The target is a type II toxin-antitoxin system toxin of the RelE/ParE family, from the Vibrio harveyi group. Its site is a face of strands, bordered by loops and a helix, that mixes leucines with acidic and polar side chains.

Target sequence: MENQKYQLAFDEAFVKDLKKLQKQQAKLIINYLKGVAQLNDAKSRGKAMRYSKVGLWRYRVGDYRIICDIQENNMLVLVLAVGHRSSIYI

The starting binder was a 115-residue nanobody: QVQLQESGGGLVQPGGSLRLSCAASGSISDLLSMGWYRQPPGKQREWVATILSSGKTYYADSVKGRFAISRDNAKNTVYLQMNDLKPEDTAVYYCNAKSVSSVSWGQGTQVTVSS

In silico complex, binder last:
């Protein structure tokens, strides 16, 4: 039984963003990402970003959005940023 | 917007080395990562290496141990040192820069490894 298929790599910018959140919200985001790392296909959740942001992937946890760079052939999820839906998508 | 200019491509024999450069200009203060992709003849573009704003580096399995990505912050330039080159490394190499607001690509530089 495989518990984690993807390597998660948390960028320093993501860690700084996360530290600004209440502890319970940060925990929900981390638990969500751990769940993504257990999937056979990390892109079975979330959505491809569009227009000028093509090449990035977005996950949603409540009102927060998580921006990732997924290198599928190498089973790698680079977690780049997290922010409130109103600030990270404008 | 971020503008990217690659240089350093060329023709090299197997076992040889090349260093690619990618100079970034424009709205560079918000970059989250820079990296390299390549497109071999007749194939889809594939990821090669990434350097995050933290300085951490990640590599595709096919190049790990042979290629090294690095950054010179004073010059806003990212490098790809390619050692022990093989014919299968022949490709157009593209620089890439990612922020929360945009993803930018360079024009590409040709690397040819001929036996």
């Amino acid at each position: 039984m495989e518990n984690q298929k993807y390597q998660l790599a948390f960028d320093e910018a993501f860690v700084k963003d996360l530290k600004k959140l209440q502890k319970q919200q940060a925990k929900l985001i981390i638990n969500y990402l751990k769940g993504v790392a257990q999937l056979n296909d990390a892109k079975s959740r979330g959505k491809a970003m569009r227009y000028s942001k093509v090449g990035l992937w977005r996950y949603r946890v409540g009102d927060y959005r998580i921006i990732c760079d997924i290198q599928e052939n190498n089973m790698l999820v680079l977690v780049l940023a997290v922010g409130h839906r109103s600030s990270i998508y404008i | 917007q971020v503008q990217l200019q690659e240089s350093g491509g060329g023709l090299v024999q197997p076992g040889g080395s090349l260093r690619l450069s990618c100079a970034a200009s424009g709205s560079i203060s918000d970059l989250l990562s820079m990296g390299w992709y390549r497109q071999p003849p007749g194939k889809q573009r594939e990821w090669v290496a990434t350097i995050l704003s933290s300085g951490k580096t990640y590599y595709a399995d096919s190049v790990k141990g042979r290629f090294a990505i690095s950054r010179d912050n004073a010059k806003n330039t990212v490098y790809l040192q390619m050692n022990d080159l093989k014919p299968e490394d022949t490709a157009v190499y593209y620089c890439n820069a990612k922020s929360v607001s945009s993803v930018s690509w360079g024009q590409g530089t040709q690397v040819t490894v001929s036996s």

Numbering runs sequentially along each chain, with no antibody scheme. All structures and outcomes here were predicted by a model; none was measured. Each step was made on the best design so far, called the baseline.

The first step was S102P in CDR3, where the serine grazed the target's S52 and K53. Carrying it, the binder was predicted to be much weaker than the baseline, and it could not be placed reliably. Proline may have distorted the backbone between binder S101 and V103, which both hydrogen-bonded to target S52.

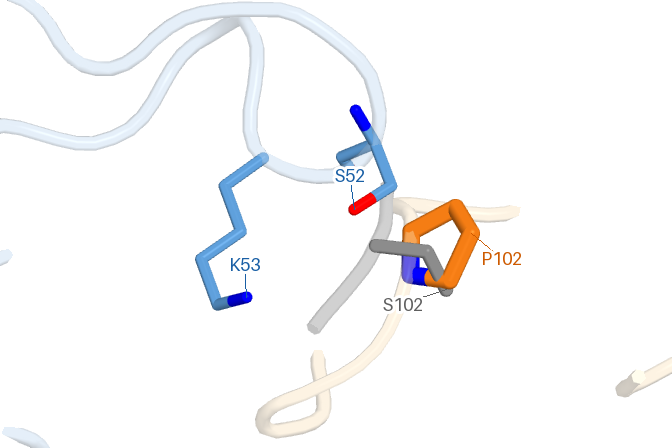
S102P beside target S52 and K53, with the old side chain in gray, the new one in orange and the target in blue. The close-ups each come from a single predicted structure, whose polar contacts are dashed; only those that persist from model to model count as bonds in the text.

Next came L52F and S53N in CDR2. The leucine had rested against target D11, and the serine had hydrogen-bonded to it. The pair was classed as enhancing predicted affinity and became the baseline. F52 reached target A9, F10, D11, L78 and L80, while N53 only brushed D11. Binder K56 gained a hydrogen bond to the target's F10 backbone, and binder S54 and V100 met target E12 and I88, respectively. The ring plausibly covered more hydrophobic surface, although neither change was tested alone.

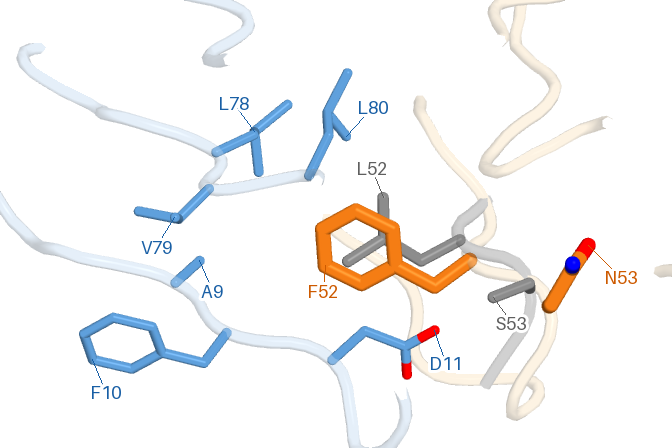
L52F and S53N near target A9, F10, D11, L78 and L80.

S33T altered a CDR1 serine that lightly touched target L80. It outperformed the baseline in the model and was carried forward. The threonine touched L80 just as lightly, and the new contacts with target E12 and I88 disappeared, so the contacts did not explain the gain.

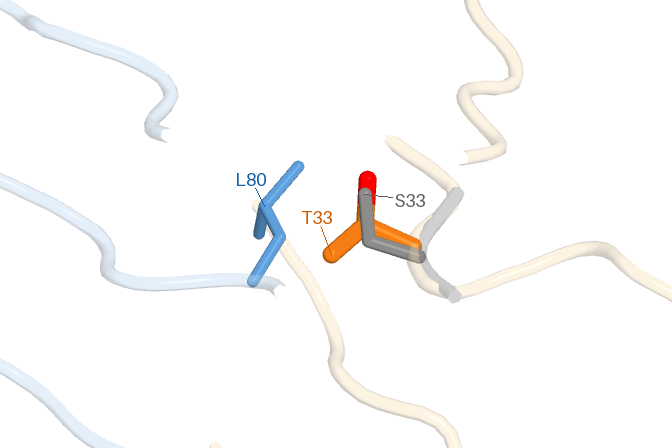
S33T beside target L80.

S54Y replaced a CDR2 serine that was hydrogen-bonded to target D11. This variant was expected to bind less avidly than the baseline and was dropped. The tyrosine lay against target D11, E12, A13 and K16, with hydrogen bonds to K16 and, through the backbone, D11. The added contacts apparently did not make up for losing a small hydroxyl suited to the aspartate.

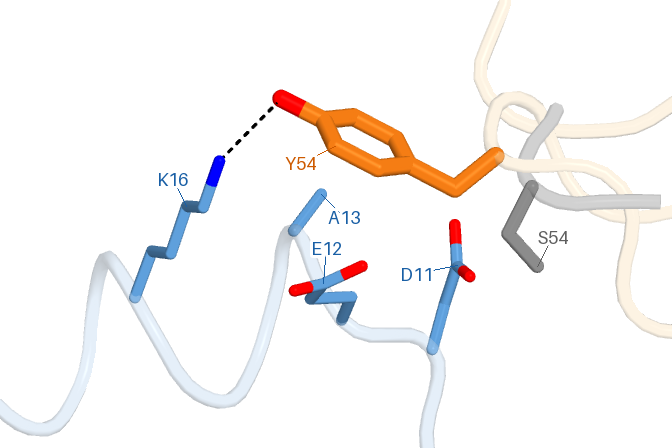
S54Y with target D11, E12, A13 and K16.

Y58M changed the CDR2 tyrosine lying across target A9, L76 and L78. It worsened predicted binding sharply, leaving no dependable model of the complex. A flexible methionine probably could not stand in for a broad ring on this hydrophobic patch.

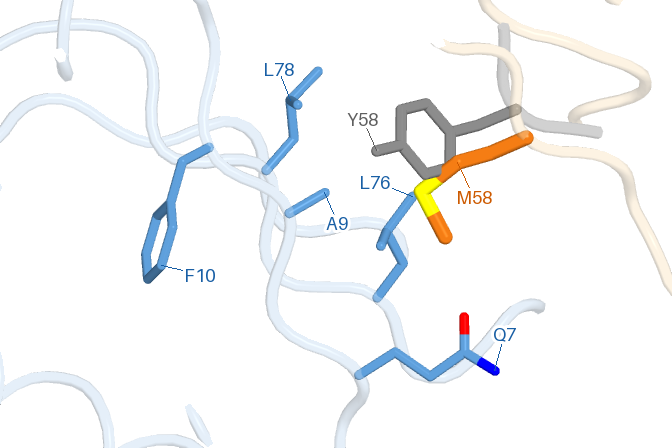
Y58M near target A9, L76 and L78.

S99I enlarged a CDR3 residue at the fringe of target L56. The variant was predicted to associate far less readily than the baseline. Isoleucine remained marginal to L56, while binder F52, S54 and V100 regained contacts with target A9, E12 and I88, respectively. Nothing in these contacts accounted for the decline.

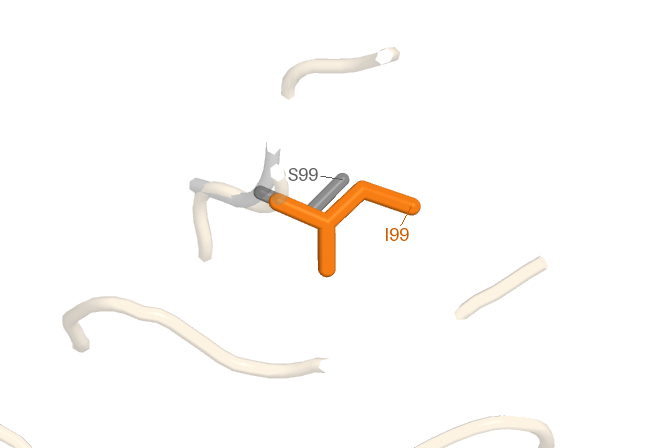
S99I, with no target residue close enough to be drawn.

F52Y added a hydroxyl to the ring that now sat against target D11, L78 and L80. With it, the binder was computed to be much weaker, and its position became uncertain. The hydroxyl may have been crowded or buried without a partner.

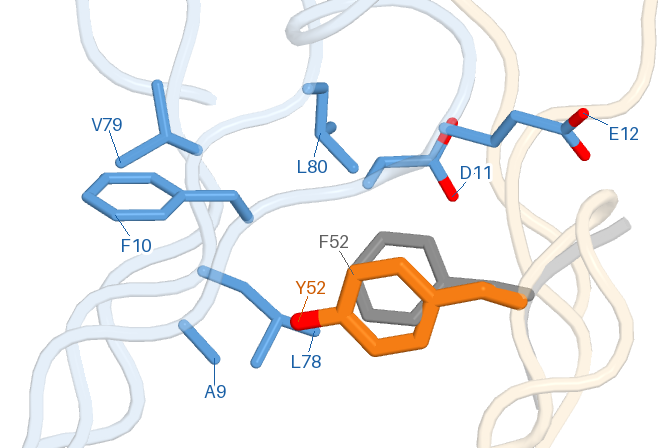
F52Y near target F10, D11, L78 and L80.

L32R replaced a CDR1 leucine that leaned on target L80. The model classed it as affinity-enhancing, and it joined L52F, S53N and S33T in the baseline. Arginine kept the L80 contact, reached target A13, formed a salt bridge with D17 and hydrogen-bonded to the L80 backbone. Binder S54 and K56 also settled against target D11. The long side chain likely preserved nonpolar contact while delivering a positive charge to the acidic helix.

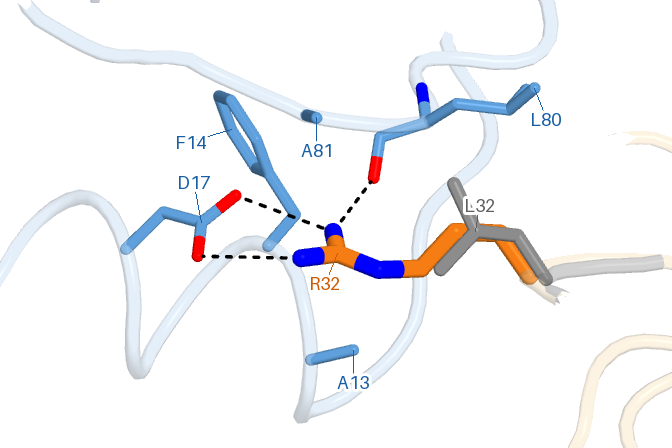
L32R with target A13, D17 and L80.

S102T added a methyl group to the serine skirting target S52 and K53. It roughly matched the baseline in predicted binding and was not kept. Threonine made the same faint contacts, and binder F52 picked up target A9. This position seemed to have room for a modest change that left the backbone intact.

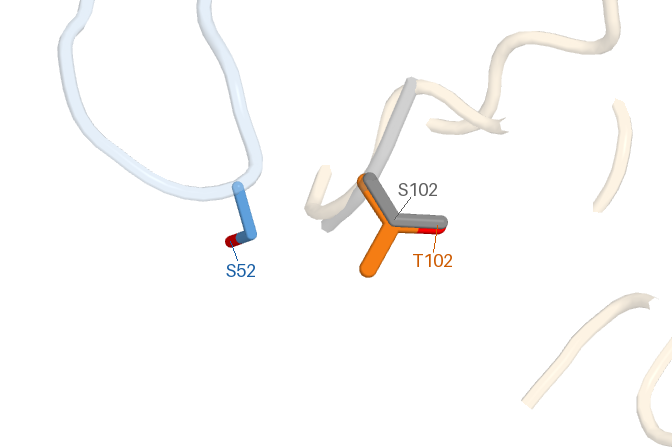
S102T beside target S52.

F52H and Y58Q were made together. F52 had contacted target F10, D11 and L78, and Y58 had covered A9, L76 and L78. The variant was expected to bind far less avidly and had no trustworthy placement. Both changes put polar groups on a largely hydrophobic surface, but their effects could not be separated.

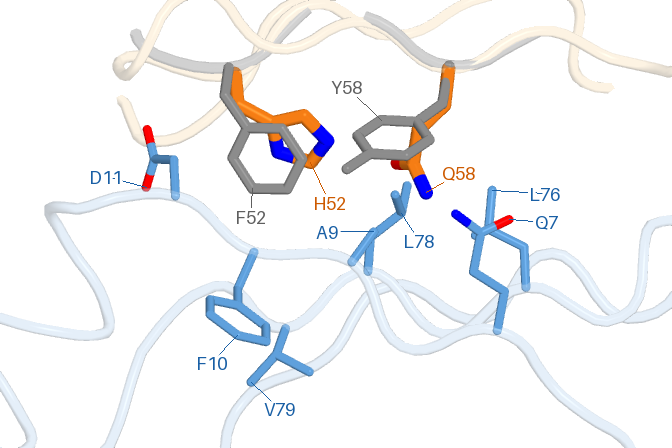
F52H and Y58Q, laid onto the earlier design's pose, near target A9, F10, D11, L76 and L78.

R32L was paired with K98W in CDR3. R32 had held target A13, D17 and L80, while K98 lay along L56, D69 and L80 and formed a salt bridge with D69. Predicted binding worsened greatly, and the model found no convincing complex. Both salt bridges were removed, but the same design with L32 and K98 had docked earlier, which pointed to the tryptophan as the reason docking failed.

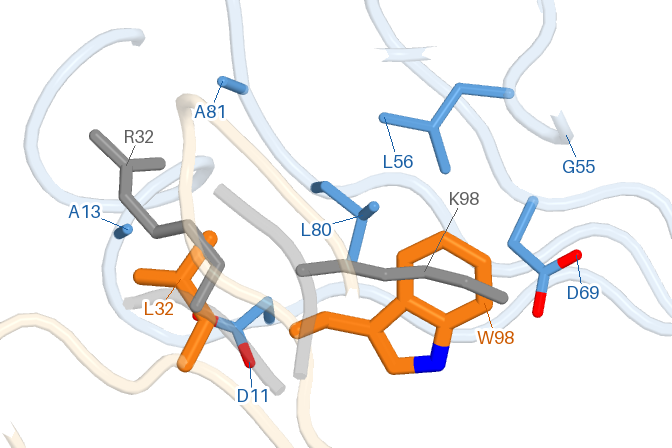
R32L and K98W near target A13, L56, D69 and L80.

The following step combined F52L with V103I. The ring had lain against target F10, D11 and L78; the CDR3 valine had touched K53 and L56 and made a backbone-to-backbone hydrogen bond with target S52. The variant was predicted to associate far less readily and could not be positioned with confidence. Leucine had docked in the starting design, so the bulkier isoleucine may have contributed, though it was never tried alone.

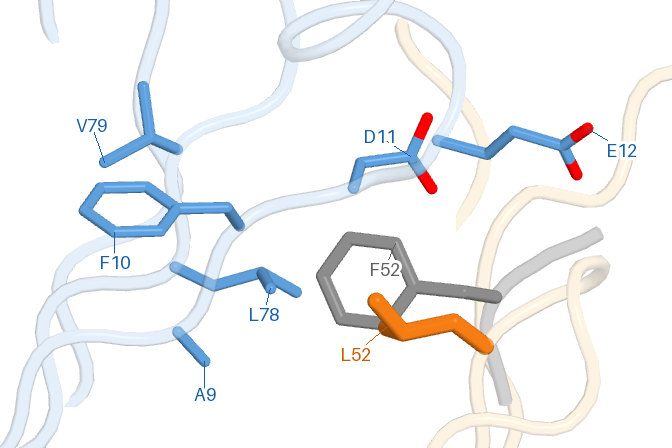
F52L near target A9, F10, D11 and L78.

F52M swapped the same ring, against target F10, D11 and L78, for a flexible chain. The result was a much weaker predicted binder. Methionine retained only D11; binder R32 lost its salt bridge to target D17, and binder S54 lost its hydrogen bonds to D11. The ring therefore seemed to support neighboring contacts as well as its own.

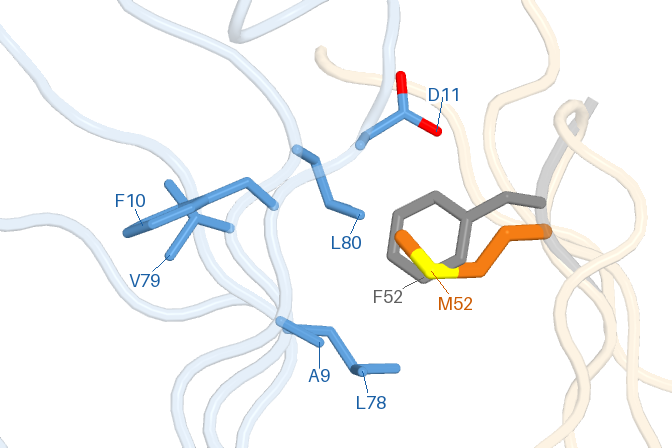
F52M near target F10, D11, L78 and L80.

F52Y was then tried with R32 in place, changing the ring on target F10, D11 and L78. It was classed as strongly reducing predicted affinity, again without a reliable structure. The arginine evidently did not offset the hydroxyl's cost.

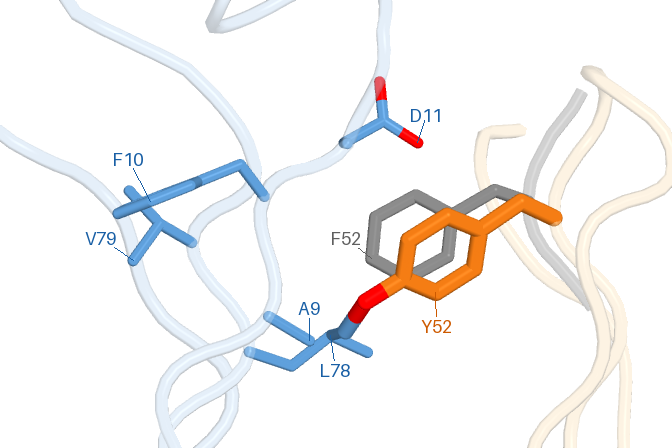
F52Y near target A9, F10, D11 and L78.

K98H and V100W changed two CDR3 residues: the lysine had contacted target L56 and L80 and paired with D69, and the valine had rested on I88. The variant fell far short of the baseline in the model, with its placement unresolved. A shorter, mostly neutral histidine would struggle to keep the salt bridge, and tryptophan might crowd I88; either could have been responsible.

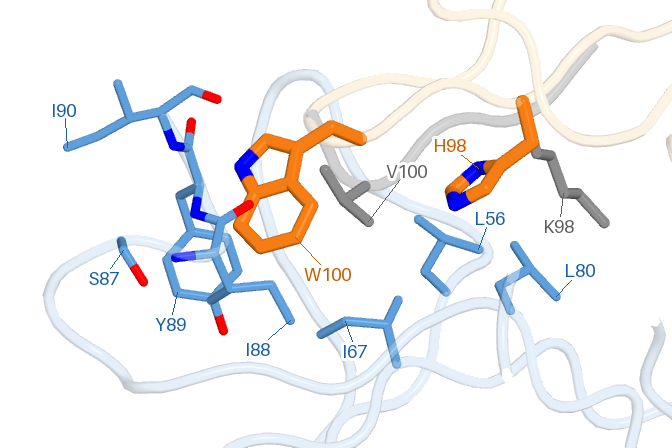
K98H and V100W, laid onto the earlier design's pose, near target L56, L80 and I88.

Another step joined F52Y to S54G. F52 had touched target F10, D11 and L78, and S54 had bonded to D11 through both side chain and backbone. The variant was expected to bind far less avidly, and no credible arrangement emerged. F52Y alone had done the same, so this said little about glycine beyond its failure to rescue the tyrosine.

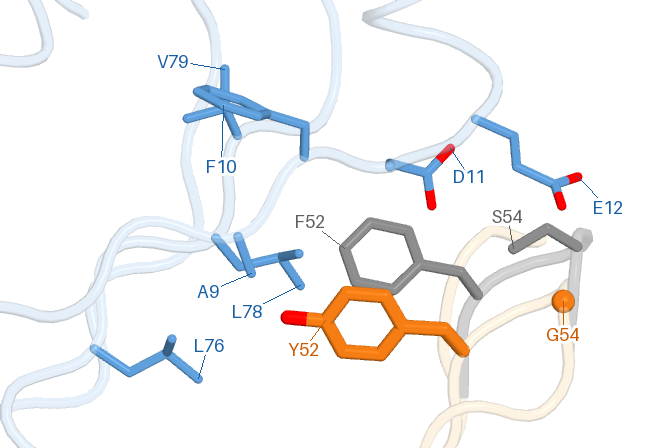
F52Y and S54G near target F10, D11, E12 and L78.

T33P was combined with S54G, replacing the threonine that grazed target L80 and the serine bonded to D11. Together they worsened predicted binding considerably. Proline sat more closely on L80, but glycine merely brushed target E12, and binder K56 lost its hold on F10 and D11. Binder F52 gained target A9, and V100 gained a backbone hydrogen bond to target K53. Losing the bonds around D11 was a plausible cause, though proline could also have strained CDR1.

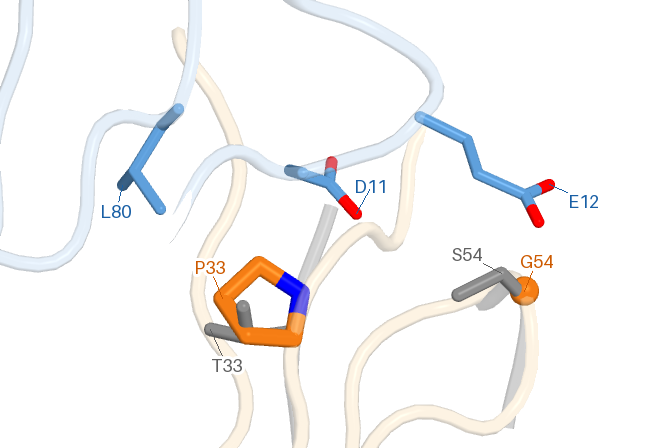
T33P and S54G near target D11, E12 and L80.

F52W enlarged the ring contacting target F10, D11 and L78. The variant was predicted to associate far less readily than the baseline and had no well-defined position. The indole was probably too large for the space phenylalanine filled.

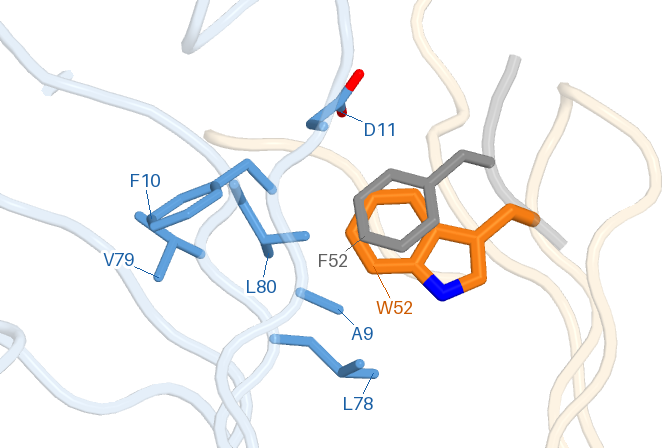
F52W near target F10, D11, L78 and L80.

The best design overall carried L32R, S33T, L52F and S53N. It was predicted to bind far better than the start, with a confidently modelled interface.

Final sequence: QVQLQESGGGLVQPGGSLRLSCAASGSISDLRTMGWYRQPPGKQREWVATIFNSGKTYYADSVKGRFAISRDNAKNTVYLQMNDLKPEDTAVYYCNAKSVSSVSWGQGTQVTVSS

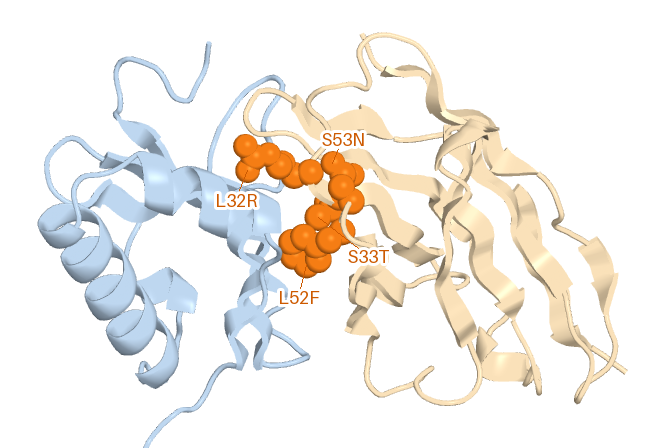
The final complex, with the target in pale blue, the binder in pale orange and the side chains that differ from the start as orange spheres.

For this target, the predictions favored aromatic rings on the hydrophobic face, flanked by positive charges. Phenylalanine suited binder position 52, against target F10, D11 and L78, and tyrosine suited 58, over A9, L76 and L78. Arginine at 32 and lysine at 98 paired with target D17 and D69, respectively. Serine at 54 supplied a small hydrogen-bonding partner for target D11, and threonine was preferred at 33 for unclear reasons.

The interface also relied on binder S101 and V103 bonding through their backbones to target S52, and included V100 on target I88. Binder Y37, W47, T50 and K56 made further contacts but were never varied. The predictions argued against replacing the rings at 52 or 58, removing either positive charge, adding bulk at 54 or 99, or putting proline at 102. Extra contacts alone did not guarantee better predicted binding.